# Mutations in a nanobody modelled against a PTS sugar transporter IIB subunit

Target, PTS sugar transporter subunit IIB from Amnibacterium: MQILTVCGAGVGTSEILRVTAQRALQRLGIEAVVTATDAEHVAALADDAQVILATSEKIASIGRTYAQVIVVDNILDQAEVEAKLADALD

Starting nanobody (VHH): QLQLVESGGGLVQAGGSLRLSCTASGSSNAMGWFRQGPGKEREFVAVINSSNGITYYVDSVKGRFTISRDNAKNTLYLQMNSLKSEDTAVYYCAALLLVRGEFRMYWGKGTRVTVSS

Folding the sequences together gives this model.
């Protein structure tokens, strides 16, 4: 399973969201590869992804994808990300 | 604008230790360290949440590096132990701040760490 993280605020924020997601998956016992990307490259990666975690619908809006788009309000909020991933994947 | 000033970089032998410091001009929602090795992209190292003190580390440094913060001095630290040549990089202090409903990342100028074998 591949999950993408995309933030509009630059490369560092996508990595922060990736770290939050990685820990959430570990706590849920879900095996997945999490890749941080940006708005310019997300479309090229989305074909192989099952989930896109994004800070807005606009950033994750790529026209065509099988991936489920999950909007994260606070990239530092472990409980938010864990709950949203559990709901989407369980 | 939030300003960040790093210090503590230098030359150290493999297996050695260094402590990096970063002084911030104001508060933020989280602070952390990123690094950029020769010919590589900037990568995440560690972050500490300012409100609850929870920390996260990249797996390659877990158990060797410790991030901490002195709130009274508004200063972030990275204690780096058991250093490896792979840890050679420019280390950047970063702060994450919620501005007008959006998180923004602020960066220091970096401090160089060289680990010799």
């Amino acid at each position: 399973m591949q999950i993408l993280t995309v933030c509009g605020a630059g490369v560092g924020t996508s990595e922060i969201l990736r770290v939050t997601a990685q820990r959430a998956l570990q706590r849920l016992g879900i095996e997945a590869v999490v890749t941080a990307t940006d708005a310019e490259h997300v479309a090229a990666l989305a074909d192989d992804a099952q989930v896109i975690l994004a800070t807005s619908e606009k950033i994750a809006s790529i026209g065509r994808t099988y991936a489920q788009v999950i909007v994260v309000d606070n990239i530092l909020d472990q409980a938010e990300v864990e709950a949203k991933l559990a709901d989407a994947l369980d | 604008q939030l300003q960040l000033v790093e210090s503590g970089g230098g030359l150290v032998q493999a297996g050695g230790s260094l402590r990096l410091s970063c002084t911030a001009s104001g508060s933020s929602n989280a602070m952390g360290w990123f690094r950029q090795g020769p010919g590589k992209e900037r990568e995440f190292v560690a972050v500490i949440n300012s409100s609850n003190g929870i920390t996260y580390y990249v797996d390659s440094v877990k158990g060797r590096f410790t991030i901490s913060r002195d709130n009274a001095k508004n200063t972030l630290y990275l204690q780096m132990n058991s250093l490896k040549s792979e840890d050679t990089a420019v280390y950047y202090c970063a702060a994450l701040l919620l501005v007008r409903g959006e998180f923004r990342m602020y960066w220091g100028k970096g401090t160089r760490v060289t680990v010799s074998s």

The site combined a helical stretch of the target, including Gly12, Thr13, Ile16, Val19 and Arg23, with a loop bearing Asn74, Ile75 and Leu76. At the start, binder Phe34, Phe44, Val47, Tyr56, Met105 and Trp107 lay against the helical stretch, while Ala30, Leu96 and Phe103 met the loop.

All structures and binding outcomes here were computed, and none was tested by experiment. Numbering is sequential along each chain and follows no antibody scheme. Every mutation was in the binder, and each variant was compared with its parent, the best design up to that point.

1. The Asn29Leu variant's predicted affinity was higher than that of the starting design. Both side chains only grazed target Leu76, so local contacts did not explain the gain. Elsewhere, binder Glu102 gained packing on target Gly8 and Ala9 and a salt bridge to Lys58, which may have helped. This variant became the parent.

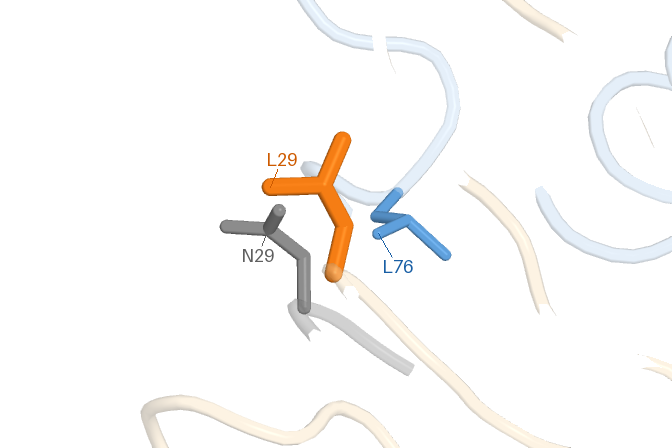
Asn29Leu is shown beside target Leu76, with the old side chain gray, the new one orange and the target blue. Only one of the repeated predictions is pictured each time, with dashes for its possible hydrogen bonds; some don't hold up in repeat predictions, and the text doesn't count them.

2. Together, Thr55Gln, Tyr56Gly and Phe103Lys reduced predicted binding. Glycine gave up the tyrosine's packing on target Val19 and Arg23, lysine barely reached the loop, and binder position 55 lost its backbone hydrogen bond to target Arg23. The pose also shifted. Removing two aromatic rings was plausibly costly, though no mutation was isolated.

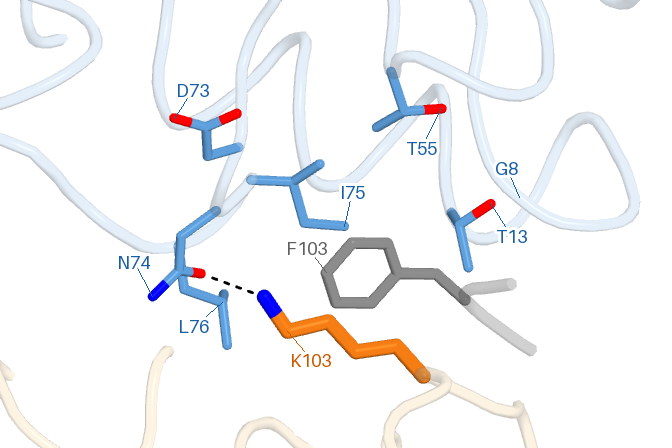
Phe103Lys is shown with target Thr13, Thr55, Asn74 and Ile75.

3. Met105Leu, placed in the parent, was favorable to modelled binding and was kept. Leucine covered target Gly12, Thr13 and Ile16 just as methionine had, while binder Leu96 gained contact with target Ile16. The branched, less flexible side chain may have fitted this helical surface more economically.

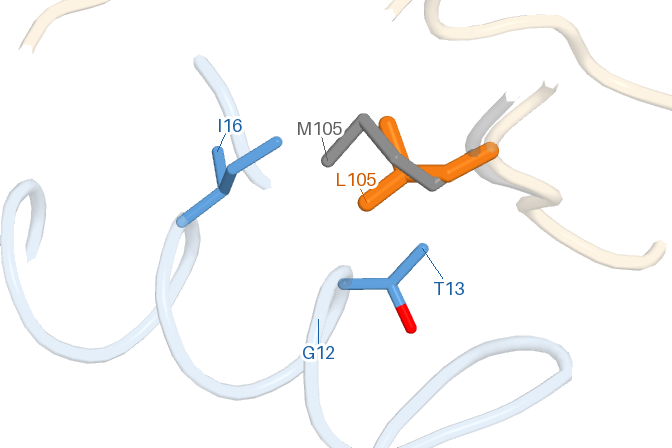
Met105Leu is shown with target Gly12, Thr13 and Ile16.

4. Carrying Ile54Gln, Tyr56Phe and Phe103Trp, the binder was impaired in predicted binding. Gln54 reached target Arg23, and Phe56 preserved the tyrosine's packing. Trp103 lay on target Asn74 and Ile75, but lacked the phenylalanine's contacts with target Thr13 and Thr55 and its backbone hydrogen bond with Ala9. Binder Glu102 also left target Gly8 and Ala9, so these losses may have outweighed the gains.

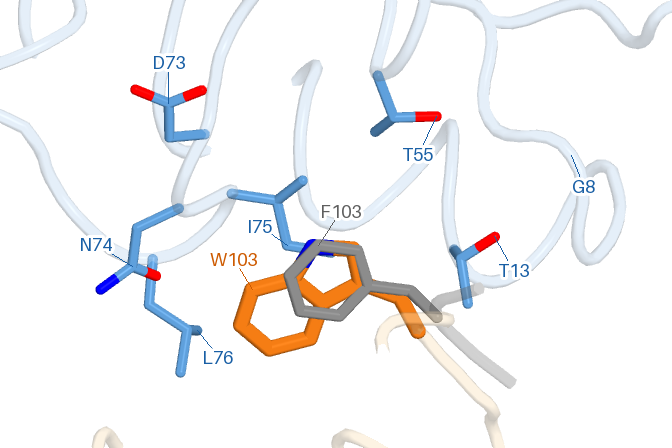
Phe103Trp is shown with target Thr13, Thr55, Asn74 and Ile75.

5. With Ile54Gln alone, computed affinity was about the same as the parent's, and the mutation was not kept. Isoleucine had made no lasting contact, and glutamine only brushed target Gln78. This suggested that the preceding loss involved the aromatic mutations.

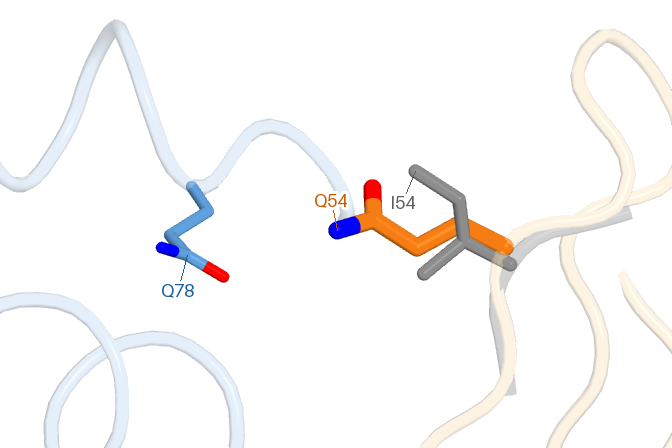
Ile54Gln is shown with target Gln78.

6. In this binder, Glu102Ser reduced predicted binding. Glutamate had rested on target Gly8 and Ala9 and paired with Lys58, despite the like charge of nearby Glu57. Short, neutral serine lost the salt bridge and most of the packing, which apparently cost more than relieving the repulsion saved.

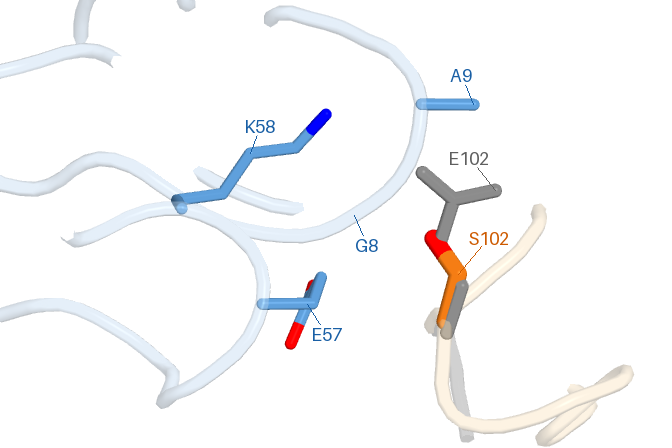
Glu102Ser is shown with target Gly8, Ala9, Glu57 and Lys58.

7. Leu96Glu was highly unfavorable to modelled binding. Leucine had bridged target Ile16, Ile75 and Leu76, whereas the variant could not be placed reliably on the target. Burying a carboxylate among these nonpolar side chains would probably strip away its water without offering a partner.

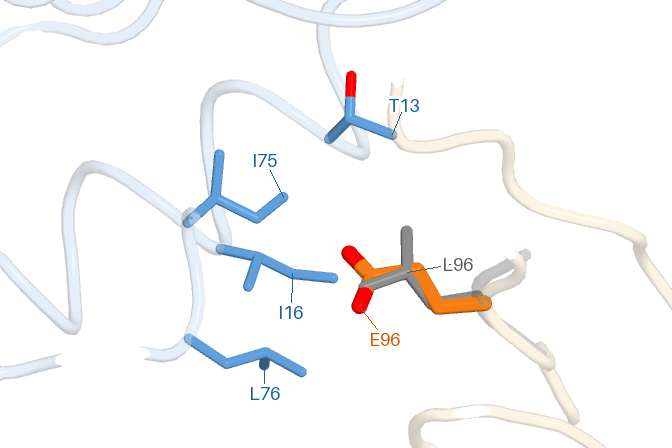
Leu96Glu is overlaid on the parent's pose near target Ile16, Ile75 and Leu76.

8. Carrying Asn49Trp, the binder was greatly impaired in predicted binding. Asparagine had scarcely met target Leu76, while tryptophan packed against Val19 and Leu76 and hydrogen-bonded to the latter's backbone. However, binder Leu96 and Leu105 both lost target Ile16, suggesting that the bulky ring made its contacts at the expense of central packing.

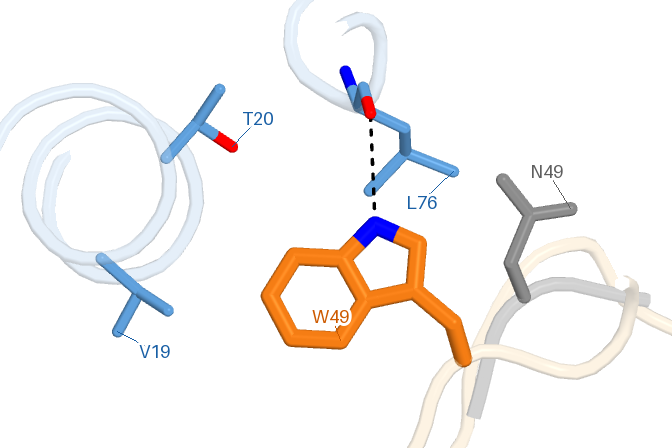
Asn49Trp is shown with target Val19, Thr20 and Leu76.

9. The Leu105Gln variant's expected affinity was far lower than the parent's. Leucine had covered target Gly12, Thr13 and Ile16, and no dependable pose emerged with glutamine. Since the two are broadly similar in size, the polar amide was the likely problem.

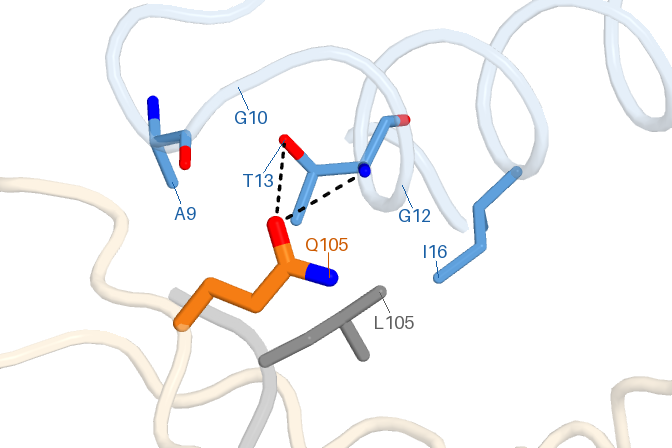
Leu105Gln is shown with target Gly12, Thr13 and Ile16.

10. Together, Ala30Gly, Ile48Met and Phe103Trp boosted predicted binding, and all were carried forward. Gly30 withdrew from the alanine's packing on target Leu76, which Met48 only skimmed. Binder Val47 now packed against that leucine and Asn49 bonded to its backbone, perhaps because glycine left room. Trp103 retained target Thr13, Thr55 and Ile75 and added Asn74, although binder Glu102 lost its packing. No single mutation could be credited.

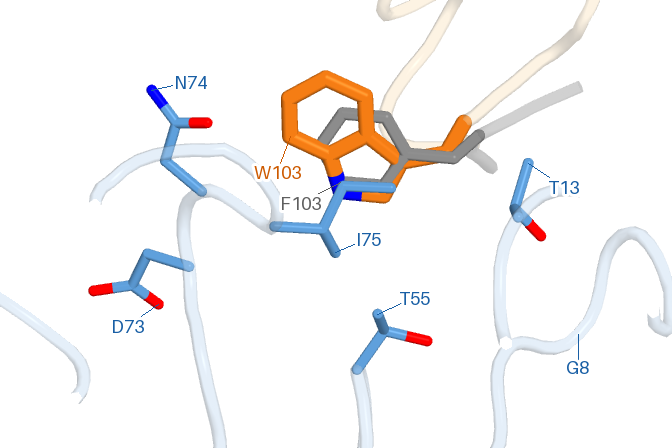
Phe103Trp is shown with target Thr13, Thr55, Asn74 and Ile75.

11. Gly30Thr, placed in the new parent, was strongly unfavorable to computed binding. Threonine pressed on target Leu76, which glycine had hardly touched, but binder Asn49 lost its hydrogen bond there. Binder Tyr56 and Trp103 also lost target Thr20 and Thr55, respectively. The branched side chain may have held the surfaces apart.

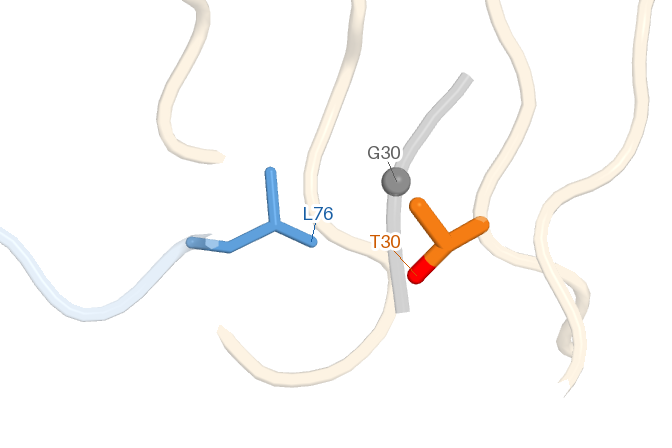
Gly30Thr is shown with target Leu76.

12. Carrying Thr55Glu, Tyr56Glu and Trp103Arg, the binder was severely impaired in predicted binding, with no trustworthy pose. Tyr56 had spanned target Val19, Thr20, Arg23 and Leu76, and Trp103 had covered part of the loop. Exchanging both rings for charged groups probably removed important packing, though individual effects were unresolved.

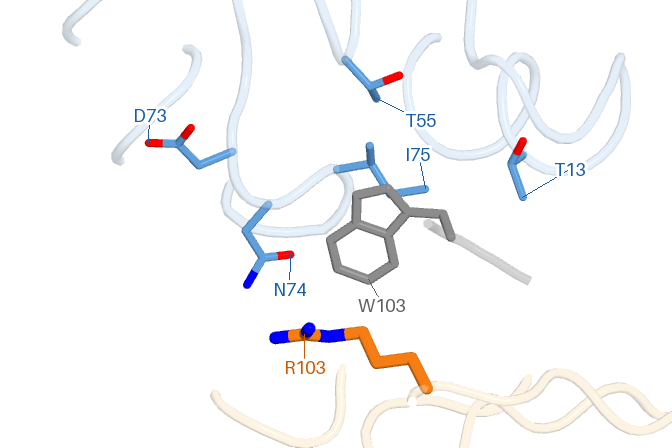
Trp103Arg is overlaid on the parent's pose near target Thr13, Thr55, Asn74 and Ile75.

13. The variant with Leu29Asn, Ile54Gln and Tyr56Phe had higher predicted affinity than the parent and replaced it. Position 29 still only grazed target Leu76, Gln54 formed a hydrogen bond to target Gln78, and Phe56 kept the tyrosine's packing. Binder Trp103 traded contact with target Thr55 for a hydrogen bond to the Asp73 backbone. Gln54, Phe56 and Trp103 had also appeared together in variant 4, so their value seemed to depend on the surrounding sequence.

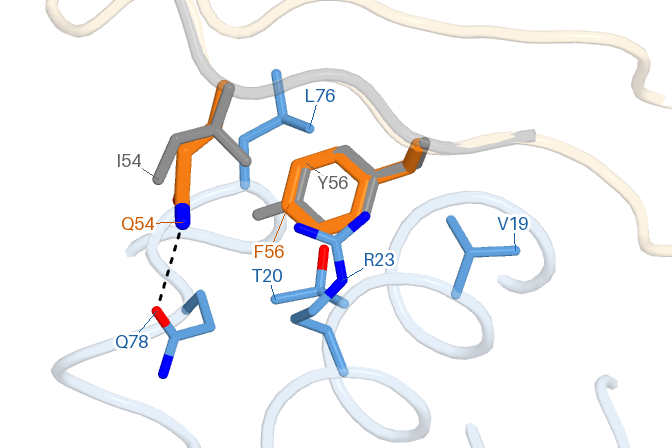
Tyr56Phe and Ile54Gln are shown with target Val19, Thr20, Arg23, Leu76 and Gln78.

14. In this binder, Thr55Trp, Leu96Glu and Trp103Tyr sharply reduced modelled binding and left the pose uncertain. The original residues had engaged target Arg23, Ile16 and the loop. A charge at binder position 96 may have been sufficient, given variant 7, so little could be concluded about the other mutations.

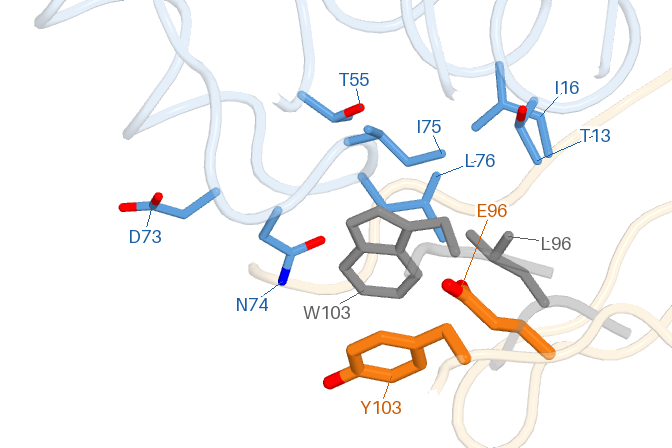
Leu96Glu and Trp103Tyr are overlaid on the parent's pose near target Ile16, Asp73, Ile75 and Leu76.

15. The reversion Leu105Met was unfavorable to predicted binding. Either residue lay on target Gly12 and Thr13, but with methionine, binder Phe56 lost target Leu76, despite gains elsewhere. Agreement with variant 3 suggested a preference for leucine's shape.

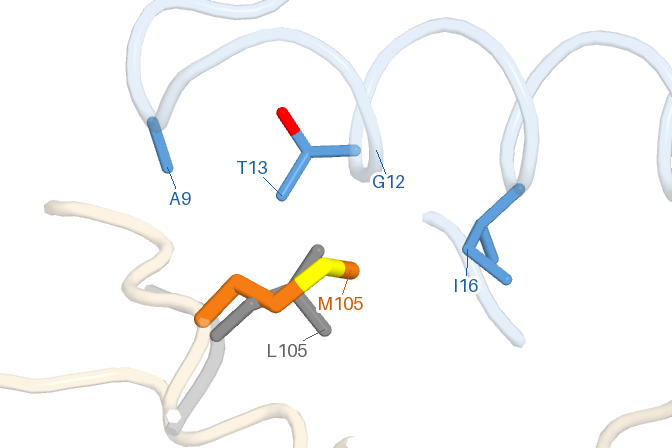
Leu105Met is shown with target Ala9, Gly12, Thr13 and Ile16.

16. Carrying Gly30Ser, the binder was greatly impaired in computed binding. Glycine had sat at the edge of target Leu76, and serine yielded no reliable complex. As with threonine, added bulk or a hydroxyl beside the leucine may have been unwelcome, or the backbone may have needed glycine's flexibility.

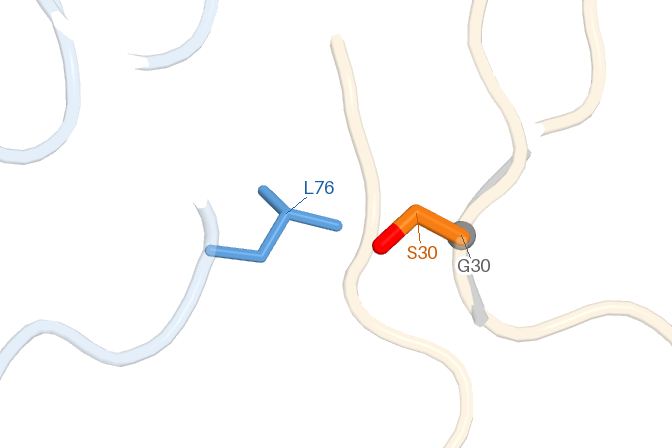
Gly30Ser is overlaid on the parent's pose near target Leu76.

17. With Val47Ile, Phe56Leu and Leu96Val, predicted affinity was lower than the parent's. Ile47 added contact with target Ile16, but Leu56 lost target Leu76, and Val96 no longer reached target Ile16 or Ile75. All three stayed hydrophobic, which pointed to size and shape as the difficulty.

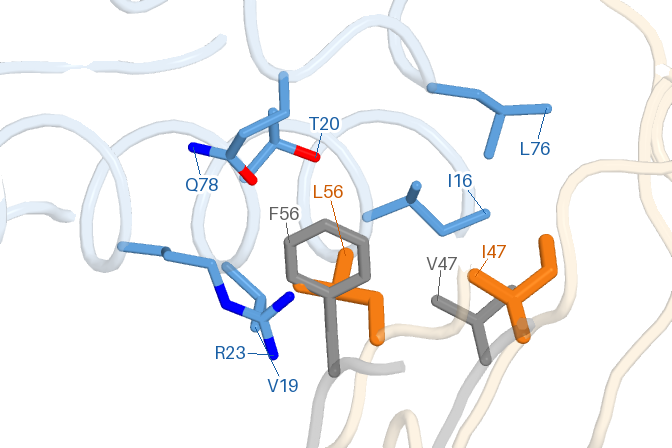
Phe56Leu and Val47Ile are shown with target Ile16, Val19, Arg23 and Leu76.

18. Leu96Tyr was highly unfavorable to modelled binding. Tyrosine kept the leucine's contacts with target Ile16, Ile75 and Leu76 and added Thr13. Yet binder Gln54 lost its bond to target Gln78, and binder Phe56 lost target Thr20. An oversized central residue may have disturbed the fit further away.

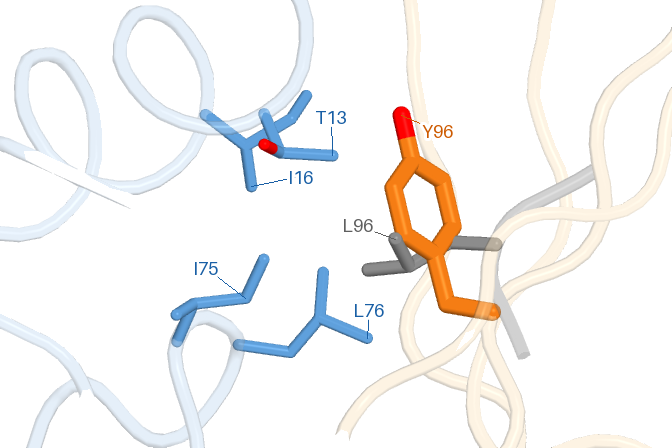
Leu96Tyr is shown with target Thr13, Ile16, Ile75 and Leu76.

19. Carrying Phe56Leu alone, the binder was impaired in predicted binding. Leucine held target Val19, Thr20 and Arg23 but missed Leu76, and the bond from binder Gln54 to target Gln78 disappeared, as in variant 17. An aromatic ring seemed better able to span helix and loop.

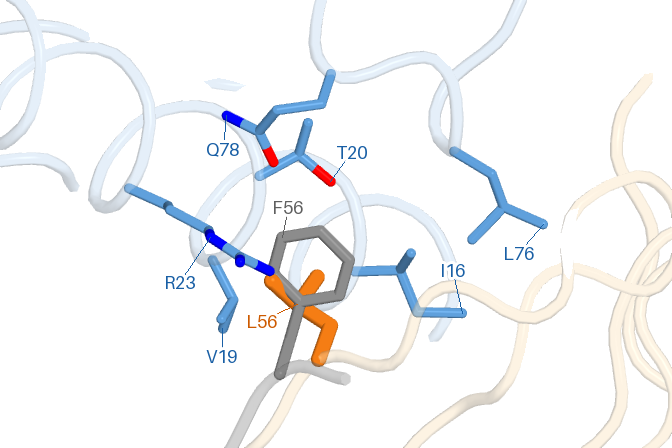
Phe56Leu is shown with target Val19, Thr20, Arg23, Leu76 and Gln78.

The best design overall was variant 13, which had a confidently modelled interface and was predicted to bind far better than the start. It carried Ala30Gly, Ile48Met, Ile54Gln, Tyr56Phe, Phe103Trp and Met105Leu, with position 29 back at asparagine.

Final sequence: QLQLVESGGGLVQAGGSLRLSCTASGSSNGMGWFRQGPGKEREFVAVMNSSNGQTFYVDSVKGRFTISRDNAKNTLYLQMNSLKSEDTAVYYCAALLLVRGEWRLYWGKGTRVTVSS

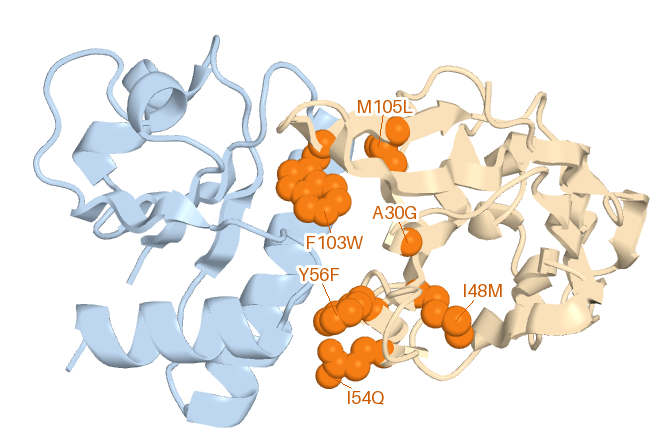
The final complex is shown with the target pale blue, the binder pale orange and side chains differing from the start as orange spheres.

Against this target, the predictions favored a closely fitted hydrophobic surface joining helix and loop. Leucine suited binder position 96, against target Ile16, Ile75 and Leu76, and position 105, over target Gly12 and Thr13. Aromatic rings were favored at binder position 56, across target Val19, Thr20, Arg23 and Leu76, and at 103, on target Asn74 and Ile75, although 103 was only mutated in combinations. Binder Phe34, Phe44 and Val47 completed the packing, and glycine was preferred at 30. Around this core, binder Asn49, Gln54, Thr55 and Trp103 made hydrogen bonds to target Leu76, Gln78, Arg23 and Asp73, respectively, mostly involving backbone atoms.

The predictions disfavored charge or a large ring at binder position 96, a polar side chain at 105, serine or threonine at 30, tryptophan at 49 and loss of the rings at 56 and 103. Serine at 102 was also unfavorable where glutamate had paired with target Lys58. Extra contacts at a mutated residue were a poor guide when established contacts elsewhere were lost.